Notes on a nanobody binder for an archaeal thioredoxin

The target is thioredoxin from a Thermoplasmatota archaeon; the sequence shown may be one domain of it.

Target sequence: MTDEELVTTVTDDDYEDILEDNECVVFDFWATWCSPCIQMDPIIEGLAEEYNDKVKFGKINIENNSEVPSRFSVQSLPSFLFFKDGEIVKKERGALSKEEFEEKLKKNFDL

Starting nanobody, numbered straight along the chain as the target is: EVQLVESGGGVVQPGGSLRLSCVASRIIISRLAMAWYRQTPGNQRDWLATIMPDGNTFYADSVKGRFTVSRDNAKNTVYLQMNSLRPEDTALYYCRDFEYGYWGQGTLVTVSS

Co-folded model of the target and the binder:
Amino acid sequence: MTDEELVTTVTDDDYEDILEDNECVVFDFWATWCSPCIQMDPIIEGLAEEYNDKVKFGKINIENNSEVPSRFSVQSLPSFLFFKDGEIVKKERGALSKEEFEEKLKKNFDL
Amino acid sequence: EVQLVESGGGVVQPGGSLRLSCVASRIIISRLAMAWYRQTPGNQRDWLATIMPDGNTFYADSVKGRFTVSRDNAKNTVYLQMNSLRPEDTALYYCRDFEYGYWGQGTLVTVSS
Repeated sequence: MTDEELVTTVTDDDYEDILEDNECVVFDFWATWCSPCIQMDPIIEGLAEEYNDKVKFGKINIENNSEVPSRFSVQSLPSFLFFKDGEIVKKERGALSKEEFEEKLKKNFDL
Repeated sequence: EVQLVESGGGVVQPGGSLRLSCVASRIIISRLAMAWYRQTPGNQRDWLATIMPDGNTFYADSVKGRFTVSRDNAKNTVYLQMNSLRPEDTALYYCRDFEYGYWGQGTLVTVSS
């Protein structure tokens, strides 16, 4: 299966490279103790598989990475930041259904 | 034996405020991530808010802007300030430590007119 690692682990040290290297990026901010974050995993993995040629999905664990959530003012979990060409185009707070998430992908990235 | 003891629950009208306390014994909370959860009958415990050892705070979307988690290291106590309470906030509220996984006994909050 080629979908292993479709959701990239992103850190304080490499997030800028991820934003530079990919036209459309979604950052998923999460923690191990955030149950609604964990419940989103199968939805995000499914969308990453479906859109792998168009959208880069990254996960940021806020337990070990303080710079990225601070820079983008992330204080609620889960949060999803949508970037196009290195710039934020949308910030979503809270869990989303697959259908809601897919609608936002299409609108924000013109898919 | 490690204990986490919640207090401060009670009955309040919609729009009201309460401050919950969680006093810890036999562990030092200043070096731990500490969290608040709540539970309604028949449901799993829902995460609400966490305060990290470095002081950073994170919230579930449903309570962001209404609830504030804080800590007093001298009293070994974590607080949850709850403002703009709604009937759906009615639940048993628990604190938890993330190093050892202990839970408190819970304190009941009832929001009704």

Every verdict on binding below comes from a computed prediction of the interface, and the structures are computed too; nothing here is measured.

The first variant carries p.Thr57Leu, p.Tyr59Met and p.Phe98Tyr. Thr57 and Tyr59 sit in CDR2, the binder's second variable loop, and Phe98 sits in CDR3, the third. In the parent sequence Thr57 only grazes the target's Gln75, Tyr59 forms backbone-to-backbone hydrogen bonds with the target's Gln75 and Leu77, and Phe98 lies against the target's Trp33. The sequence containing these three edits is predicted to bind the target more loosely. The model does not settle on a placement for it, so its new contacts cannot be read, and nothing separates the three edits. The parent sequence stays as it was.

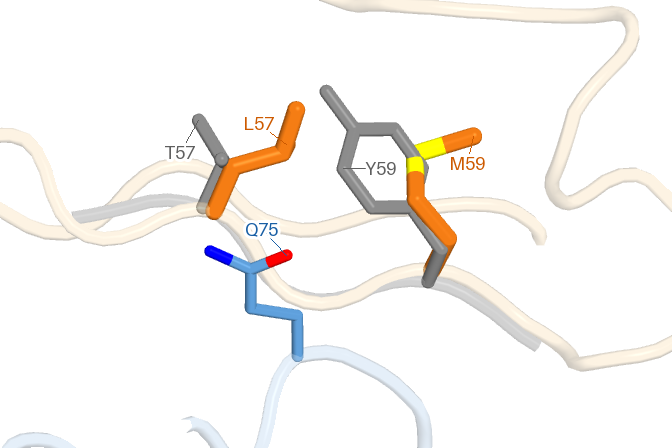
Close-up of p.Thr57Leu and p.Tyr59Met near the target's Gln75, with the old side chains gray, the new ones orange and the target's residue blue. Dashes in these pictures mark polar contacts in a single prediction; the text goes by what most predictions agree on, which may be fewer bonds.

The next variant carries p.Met52Asp, p.Phe58Trp and p.Tyr59Glu, all in CDR2. Met52 lightly touches the target's Trp33 and Glu63. Phe58 is a larger contact, lying over Trp33, Ile62, Gln75 and Leu77, and Tyr59 supplies the backbone pairing. Honestly, this mutant looks like a step backward in the prediction, and the parent sequence is kept. Again there is no trustworthy placement to inspect. One possible reason is charge: an acid at position 52 would come near the target's own acid, Glu63, and like charges repel.

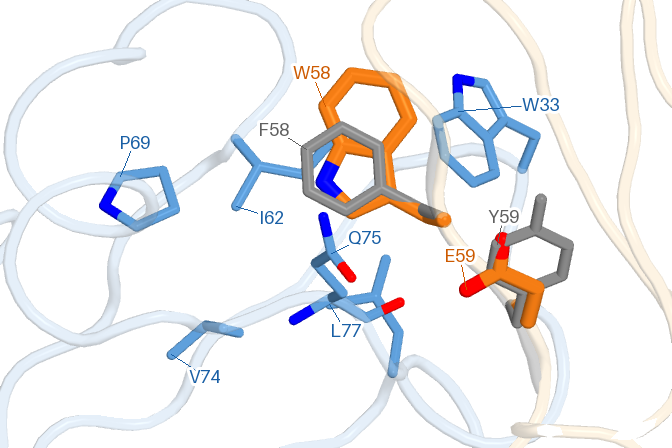
Close-up of p.Phe58Trp and p.Tyr59Glu, with the variant laid onto the earlier design's pose, near the target's Trp33, Ile62, Pro69, Val74, Gln75 and Leu77.

Now take p.Ile28Thr, p.Met52Leu and p.Asn56Gly. Ile28, in CDR1, the first variable loop, has no steady contact with the target. Met52 touches Trp33 and Glu63 lightly, and Asn56 just reaches the target's Ser66. Together, these edits are predicted to be unfavorable for binding, so none is carried forward. The variant's position on the target is too uncertain to give contacts. Glycine has no side chain and makes a loop more flexible, which may contribute, but the blame cannot be assigned to one edit.

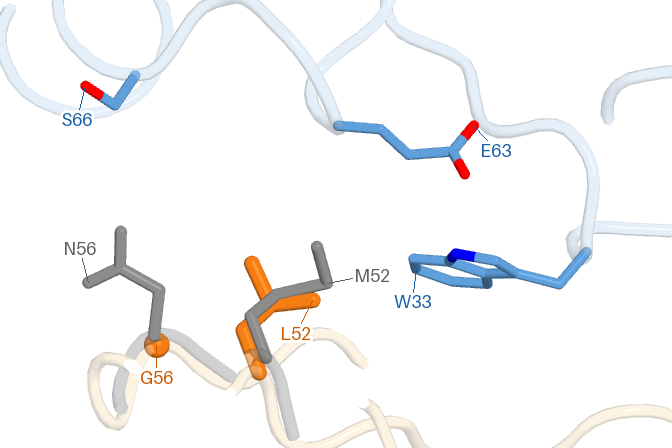
Close-up of p.Met52Leu and p.Asn56Gly near the target's Trp33, Glu63 and Ser66.

The following variant carries p.Ile28Thr, p.Tyr59Arg and p.Phe98His. Ile28 still has no steady contact, Tyr59 holds the target's Gln75 and Leu77 through its backbone, and Phe98 lies on Trp33. By prediction, this variant looks like a far better binder than the parent sequence, and all three edits are carried forward. Thr28 remains out of contact, and Arg59 keeps the same backbone pairing. His98 still lies on Trp33 and now hydrogen-bonds to it as well. Nearby, the binder's framework residue Lys64 shifts from Gln75 toward the target's Arg93. The added polar contact at Trp33 may help, although the three edits arrived together.

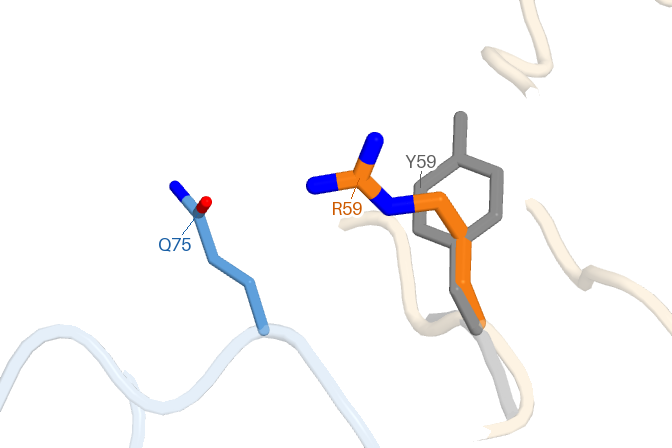
Close-up of p.Tyr59Arg near the target's Gln75.

From this new parent sequence comes a variant with p.Thr57Pro, p.Phe58Val and p.Arg59Val. Thr57 grazes Gln75, Phe58 now covers the target's Ile62, Pro69, Gln75 and Leu77, and Arg59 makes the backbone pairing. Against the target, this variant is predicted to perform far worse than the parent sequence, which stays in place. The model finds no dependable arrangement. Valine is smaller than phenylalanine and has no aromatic ring, so it probably covers less of the patch beneath position 58; the proline and Val59 may matter too.

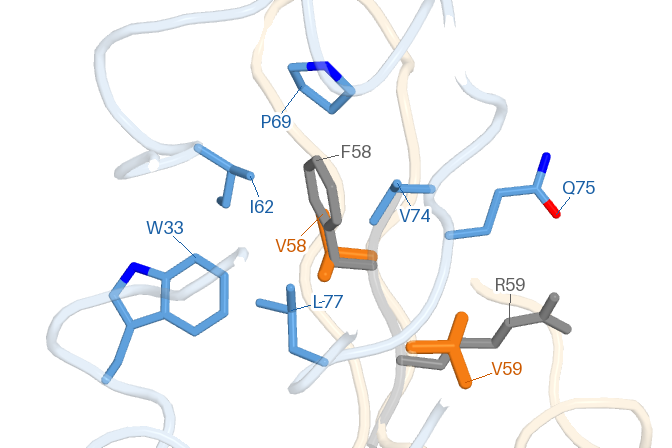
Close-up of p.Phe58Val and p.Arg59Val, with the variant laid onto the earlier design's pose, near the target's Trp33, Ile62, Pro69, Val74, Gln75 and Leu77.

Another variant tests p.Met52Leu, p.Phe58Asn and p.Arg59Gln. Met52 lies against the target's Glu63, Phe58 covers Ile62, Pro69, Gln75 and Leu77, and Arg59 pairs with Gln75 and Leu77 through its backbone. Our model suggests that this set of edits strongly hinders recognition of the target, and the parent sequence is unchanged. With no reliable placement, new contacts are unknown. A likely factor is that asparagine is small and polar where the target offers largely greasy side chains.

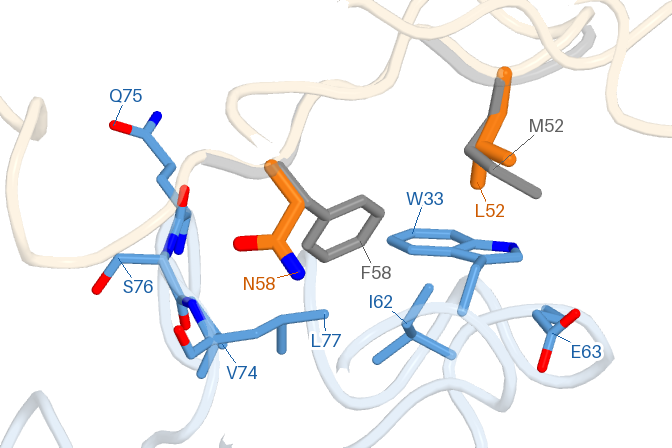
Close-up of p.Met52Leu and p.Phe58Asn, with the variant laid onto the earlier design's pose, near the target's Trp33, Ile62, Glu63, Val74, Gln75, Ser76 and Leu77.

Next are p.Arg59Tyr, which restores the starting residue, and p.Glu99Lys in CDR3. Arg59 offers its backbone to Gln75 and Leu77, while Glu99 has no steady contact. The sequence containing both edits is predicted to bind the target with about unchanged tightness, and the parent sequence is kept. Tyr59 preserves the backbone pairing, Lys99 also stays out of contact, and Lys64 adds a contact with Gln75. Since a backbone bond does not depend directly on the side chain, the small difference is understandable.

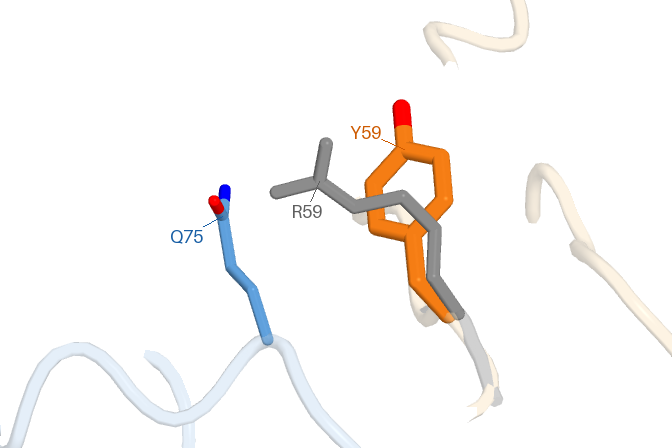
Close-up of p.Arg59Tyr near the target's Gln75.

The variant after that carries p.Asp54Leu, p.Asn56Thr and p.Arg59Thr, all in CDR2. Asp54 grazes the target's Ser66, Asn56 grazes Ser66 and Ser70, and Arg59 supplies the backbone pairing. Honestly, this mutant looks like a step backward by prediction, and its edits are dropped. Leu54 and Thr56 lose their light touches on the serines. Thr59 keeps the backbone bonds, so those bonds alone do not secure a good result. Lys64 moves from Arg93 back to Gln75. Exchanging charged Asp54 for greasy leucine beside a polar serine may be part of the cost.

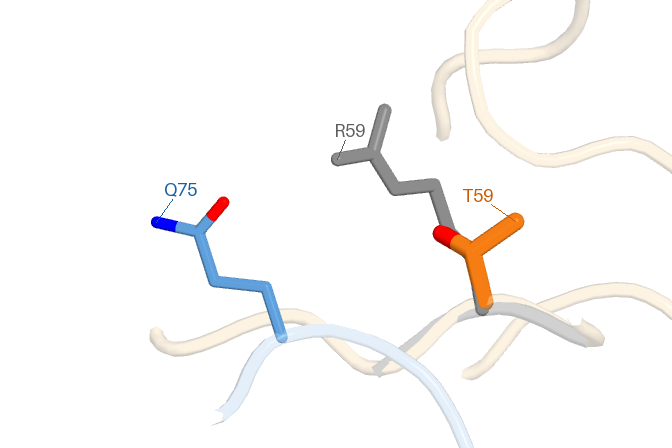
Close-up of p.Arg59Thr near the target's Gln75.

Consider p.Thr50Ile with p.Phe58Tyr, both in CDR2. Thr50 lies on the target's Trp33, and Phe58 covers Ile62, Pro69, Gln75 and Leu77. The pair is predicted to be favorable for binding, and both edits join the parent sequence. Ile50 still lies on Trp33. Tyr58 stays on Ile62, Pro69 and Gln75 but no longer packs against Leu77. Isoleucine gives Trp33 a greasier partner than threonine does, a plausible source of the gain, though the two edits were not tested apart.

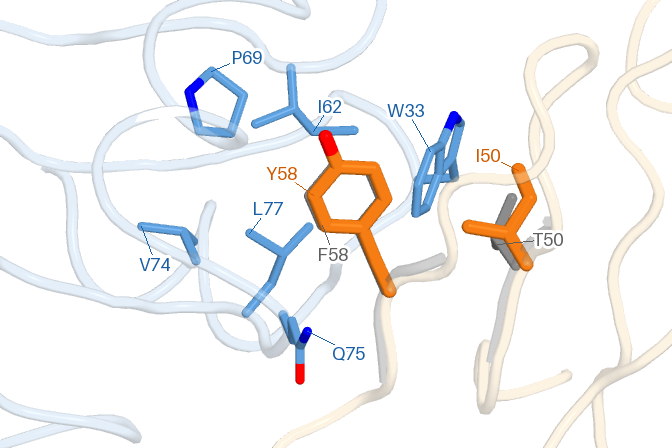
Close-up of p.Thr50Ile and p.Phe58Tyr near the target's Trp33, Ile62, Pro69, Val74, Gln75 and Leu77.

The same two positions change again in p.Ile50Phe and p.Tyr58Ser. Ile50 rests on Trp33, and Tyr58 covers Ile62, Pro69 and Gln75. In the prediction, this variant looks like a far worse binder than the parent sequence, which is retained. No dependable contacts can be described. Serine is too small to replace the surface of a tyrosine ring, which may explain much of the loss; the effect of Phe50 on its own remains unknown.

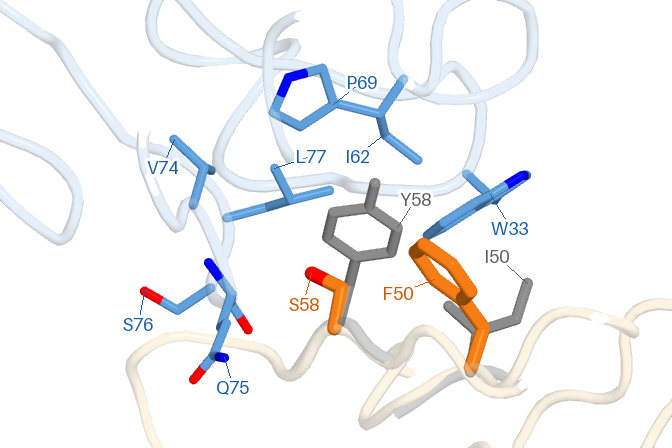
Close-up of p.Ile50Phe and p.Tyr58Ser, with the variant laid onto the earlier design's pose, near the target's Trp33, Ile62, Pro69, Val74, Gln75, Ser76 and Leu77.

Now p.Tyr58Phe is paired with p.Arg59Lys. Tyr58 covers Ile62, Pro69 and Gln75, and Arg59 pairs through its backbone with Gln75 and Leu77. Against the target, this variant is predicted to perform about on par with the parent sequence, and neither edit is carried forward. Phe58 covers the same three residues and touches Leu77 too, while Lys59 keeps the backbone pairing. Both exchanges are conservative: one aromatic ring for another, and one positive charge for another.

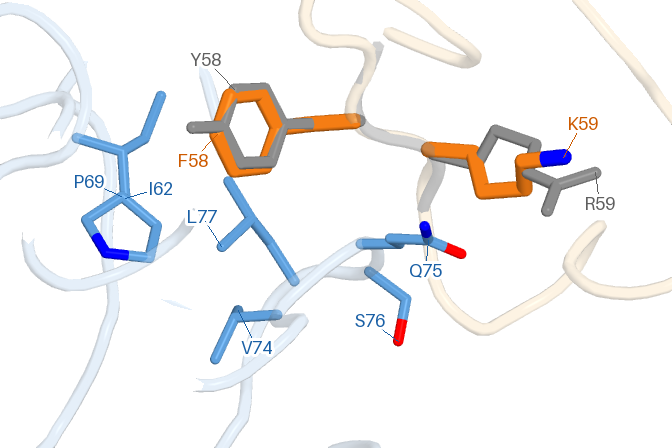
Close-up of p.Tyr58Phe and p.Arg59Lys near the target's Ile62, Pro69, Val74, Gln75, Ser76 and Leu77.

A further variant carries p.Tyr58His and p.Arg59Phe. The residues replaced have the roles just described: Tyr58 on Ile62, Pro69 and Gln75, and Arg59 in the backbone pairing. Our model suggests that the two edits together severely hinder recognition of the target, so the parent sequence stands. The new arrangement is unresolved. Histidine has a ring, but a smaller and more polar one than tyrosine, and may suit the greasy part of this patch poorly. Phe59 could also be responsible.

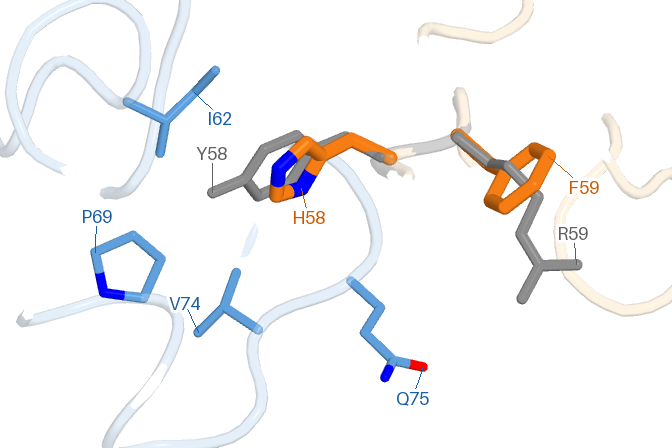
Close-up of p.Tyr58His and p.Arg59Phe, with the variant laid onto the earlier design's pose, near the target's Ile62, Pro69, Val74 and Gln75.

The next pair is p.Tyr58Val and p.His98Phe, the second restoring the starting residue in CDR3. Tyr58 covers Ile62, Pro69 and Gln75; His98 both lies on Trp33 and hydrogen-bonds to it. The sequence containing these edits is predicted to bind the target much more loosely, and the parent sequence is kept. Its contacts cannot be trusted. Phenylalanine's side chain cannot form the kind of polar hydrogen bond histidine can, and valine lacks an aromatic ring, so either position may contribute.

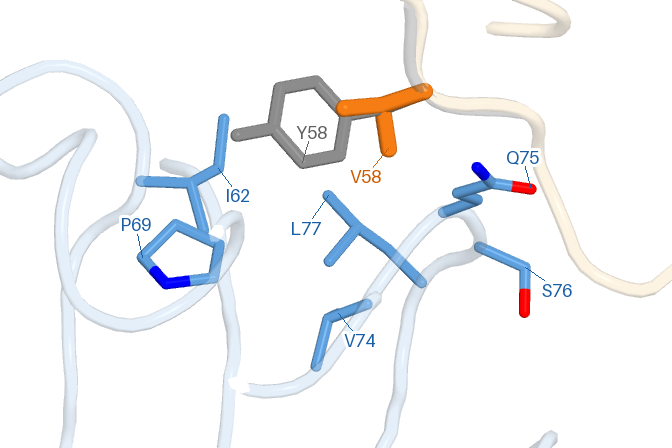
Close-up of p.Tyr58Val, with the variant laid onto the earlier design's pose, near the target's Ile62, Pro69, Val74, Gln75, Ser76 and Leu77.

Another variant combines p.Ile50Thr, p.Asp54Asn and p.Arg59Gln. Ile50 lies on Trp33, Asp54 grazes Ser66, and Arg59 holds Gln75 and Leu77 through its backbone. Honestly, this mutant looks like a large step backward in the prediction, and no edit is carried forward. The model offers no firm placement. Thr50 is more polar and less greasy than isoleucine against Trp33, one possible reason among three edits.

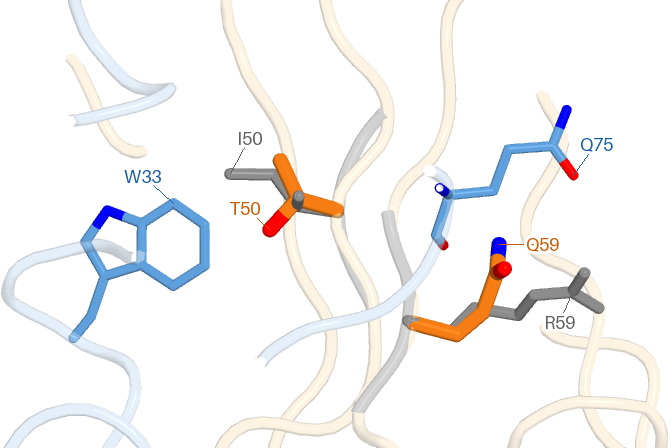
Close-up of p.Ile50Thr and p.Arg59Gln, with the variant laid onto the earlier design's pose, near the target's Trp33 and Gln75.

Then come p.Asp54Ser, p.Asn56Phe and p.Tyr58Thr. Asp54 grazes Ser66, Asn56 grazes Ser70, and Tyr58 covers Ile62, Pro69 and Gln75. Together they are predicted to be strongly unfavorable for binding, and the parent sequence remains. Here the contacts are readable. Ser54 still grazes Ser66, and Phe56 now lies on Pro69. The side chain of Thr58 hydrogen-bonds to the backbone of Gln75 and Ser76 and touches Leu77, but its packing on Ile62 and Pro69 is gone. Arg59 gains contacts with Gln75 and Ser76. The new contacts do not explain so large a drop; the lost aromatic cover at position 58 may.

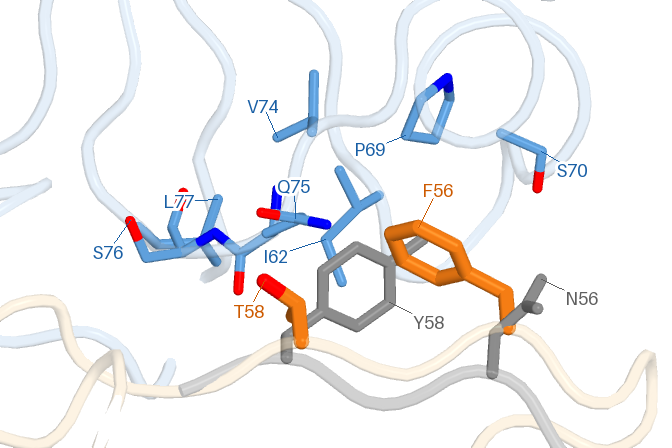
Close-up of p.Asn56Phe and p.Tyr58Thr near the target's Ile62, Pro69, Ser70, Val74, Gln75, Ser76 and Leu77.

This variant carries p.Asn56Val, p.Arg59Tyr and p.Glu99Lys. Asn56 grazes Ser70, Arg59 makes the backbone pairing, and Glu99 has no steady contact. By prediction, the variant looks like a better binder than the parent sequence, and all three edits are carried forward. Val56 and Lys99 have no steady contact, and Tyr59 keeps the pairing. Lys64 now packs against Gln75 and hydrogen-bonds to it, which may help. The contacts do not show which edit matters; the changes at 59 and 99 made little difference in an earlier parent sequence, but that background was different.

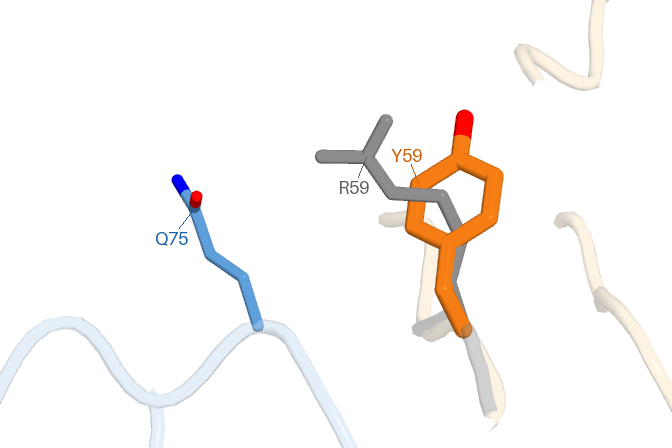
Close-up of p.Arg59Tyr near the target's Gln75.

The next variant carries p.Thr57Asn, p.Tyr59Asp and p.His98Ile. Thr57 grazes Gln75, Tyr59 pairs with Gln75 and Leu77 through its backbone, and His98 packs on and hydrogen-bonds to Trp33. Against the target, this variant is predicted to perform far worse than the parent sequence, and its edits are discarded. Asn57 still grazes Gln75, and Asp59 adds a backbone hydrogen bond to Ser76. Ile98 still lies on Trp33 but loses the hydrogen bond, as an all-hydrocarbon side chain must. Tyr58 gains Leu77, while Lys64 loses Gln75 and Asp61 loses its backbone pairing with Leu77. These losses may outweigh the gains.

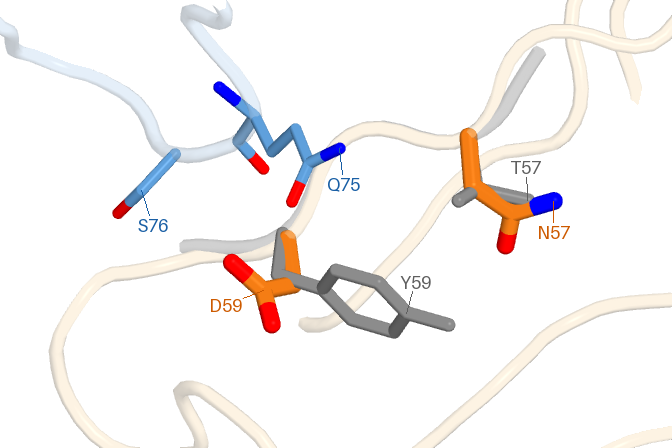
Close-up of p.Thr57Asn and p.Tyr59Asp near the target's Gln75 and Ser76.

The best design overall is therefore the parent sequence that entered this last comparison, predicted to be far better than the starting nanobody. It differs from the start by p.Ile28Thr, p.Thr50Ile, p.Asn56Val, p.Phe58Tyr, p.Phe98His and p.Glu99Lys.

Final nanobody: EVQLVESGGGVVQPGGSLRLSCVASRITISRLAMAWYRQTPGNQRDWLAIIMPDGVTYYADSVKGRFTVSRDNAKNTVYLQMNSLRPEDTALYYCRDHKYGYWGQGTLVTVSS

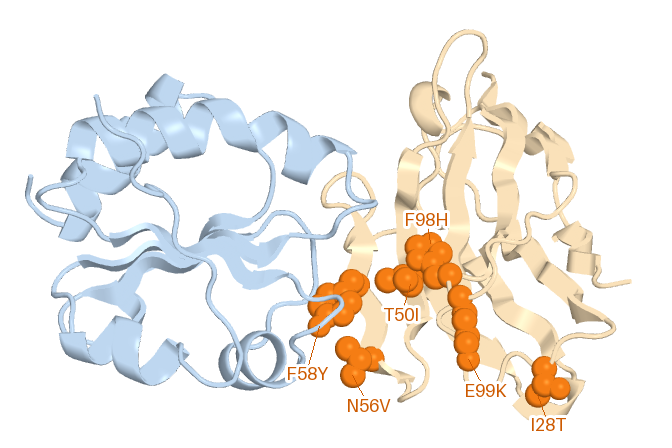
The whole final complex, with the target pale blue, the binder pale orange and the side chains that differ from the start shown as orange spheres.

What does this target want from a binder? The predictions favor an aromatic side chain at position 58, over the target's Ile62, Pro69 and Gln75. Tyrosine and phenylalanine both serve; valine, asparagine, serine, threonine and histidine all appear in much weaker variants, though always beside other edits. Tryptophan also appears in a weaker one, so a larger ring is no safe upgrade.

Around the target's Trp33, the predictions favor a greasy, mid-sized isoleucine at position 50 and histidine at 98, which combines packing with a hydrogen bond. Threonine or phenylalanine at 50, and phenylalanine, tyrosine or isoleucine at 98, look less promising, but none was tested alone against the best design.

Position 59 pairs by backbone with Gln75 and Leu77. Tyrosine, arginine and lysine are all tolerated there, while acidic and smaller residues appear only in weaker variants. Preserved pairing is not enough by itself. At the edge of CDR2, Asp54 and Thr57 are best left alone, since every variant that changed them fared worse, again in company. Valine at 56 belongs to a favorable set without touching the target.

Finally, some framework residues carry contacts that were never tested by edits: Trp47 on Trp33, Cys34 and Leu77; Asp61 in a salt bridge with Arg93; Lys64 with Gln75; and Gln44 with Ser35. Keeping them is the cautious choice, as is avoiding extra negative charge near Glu63.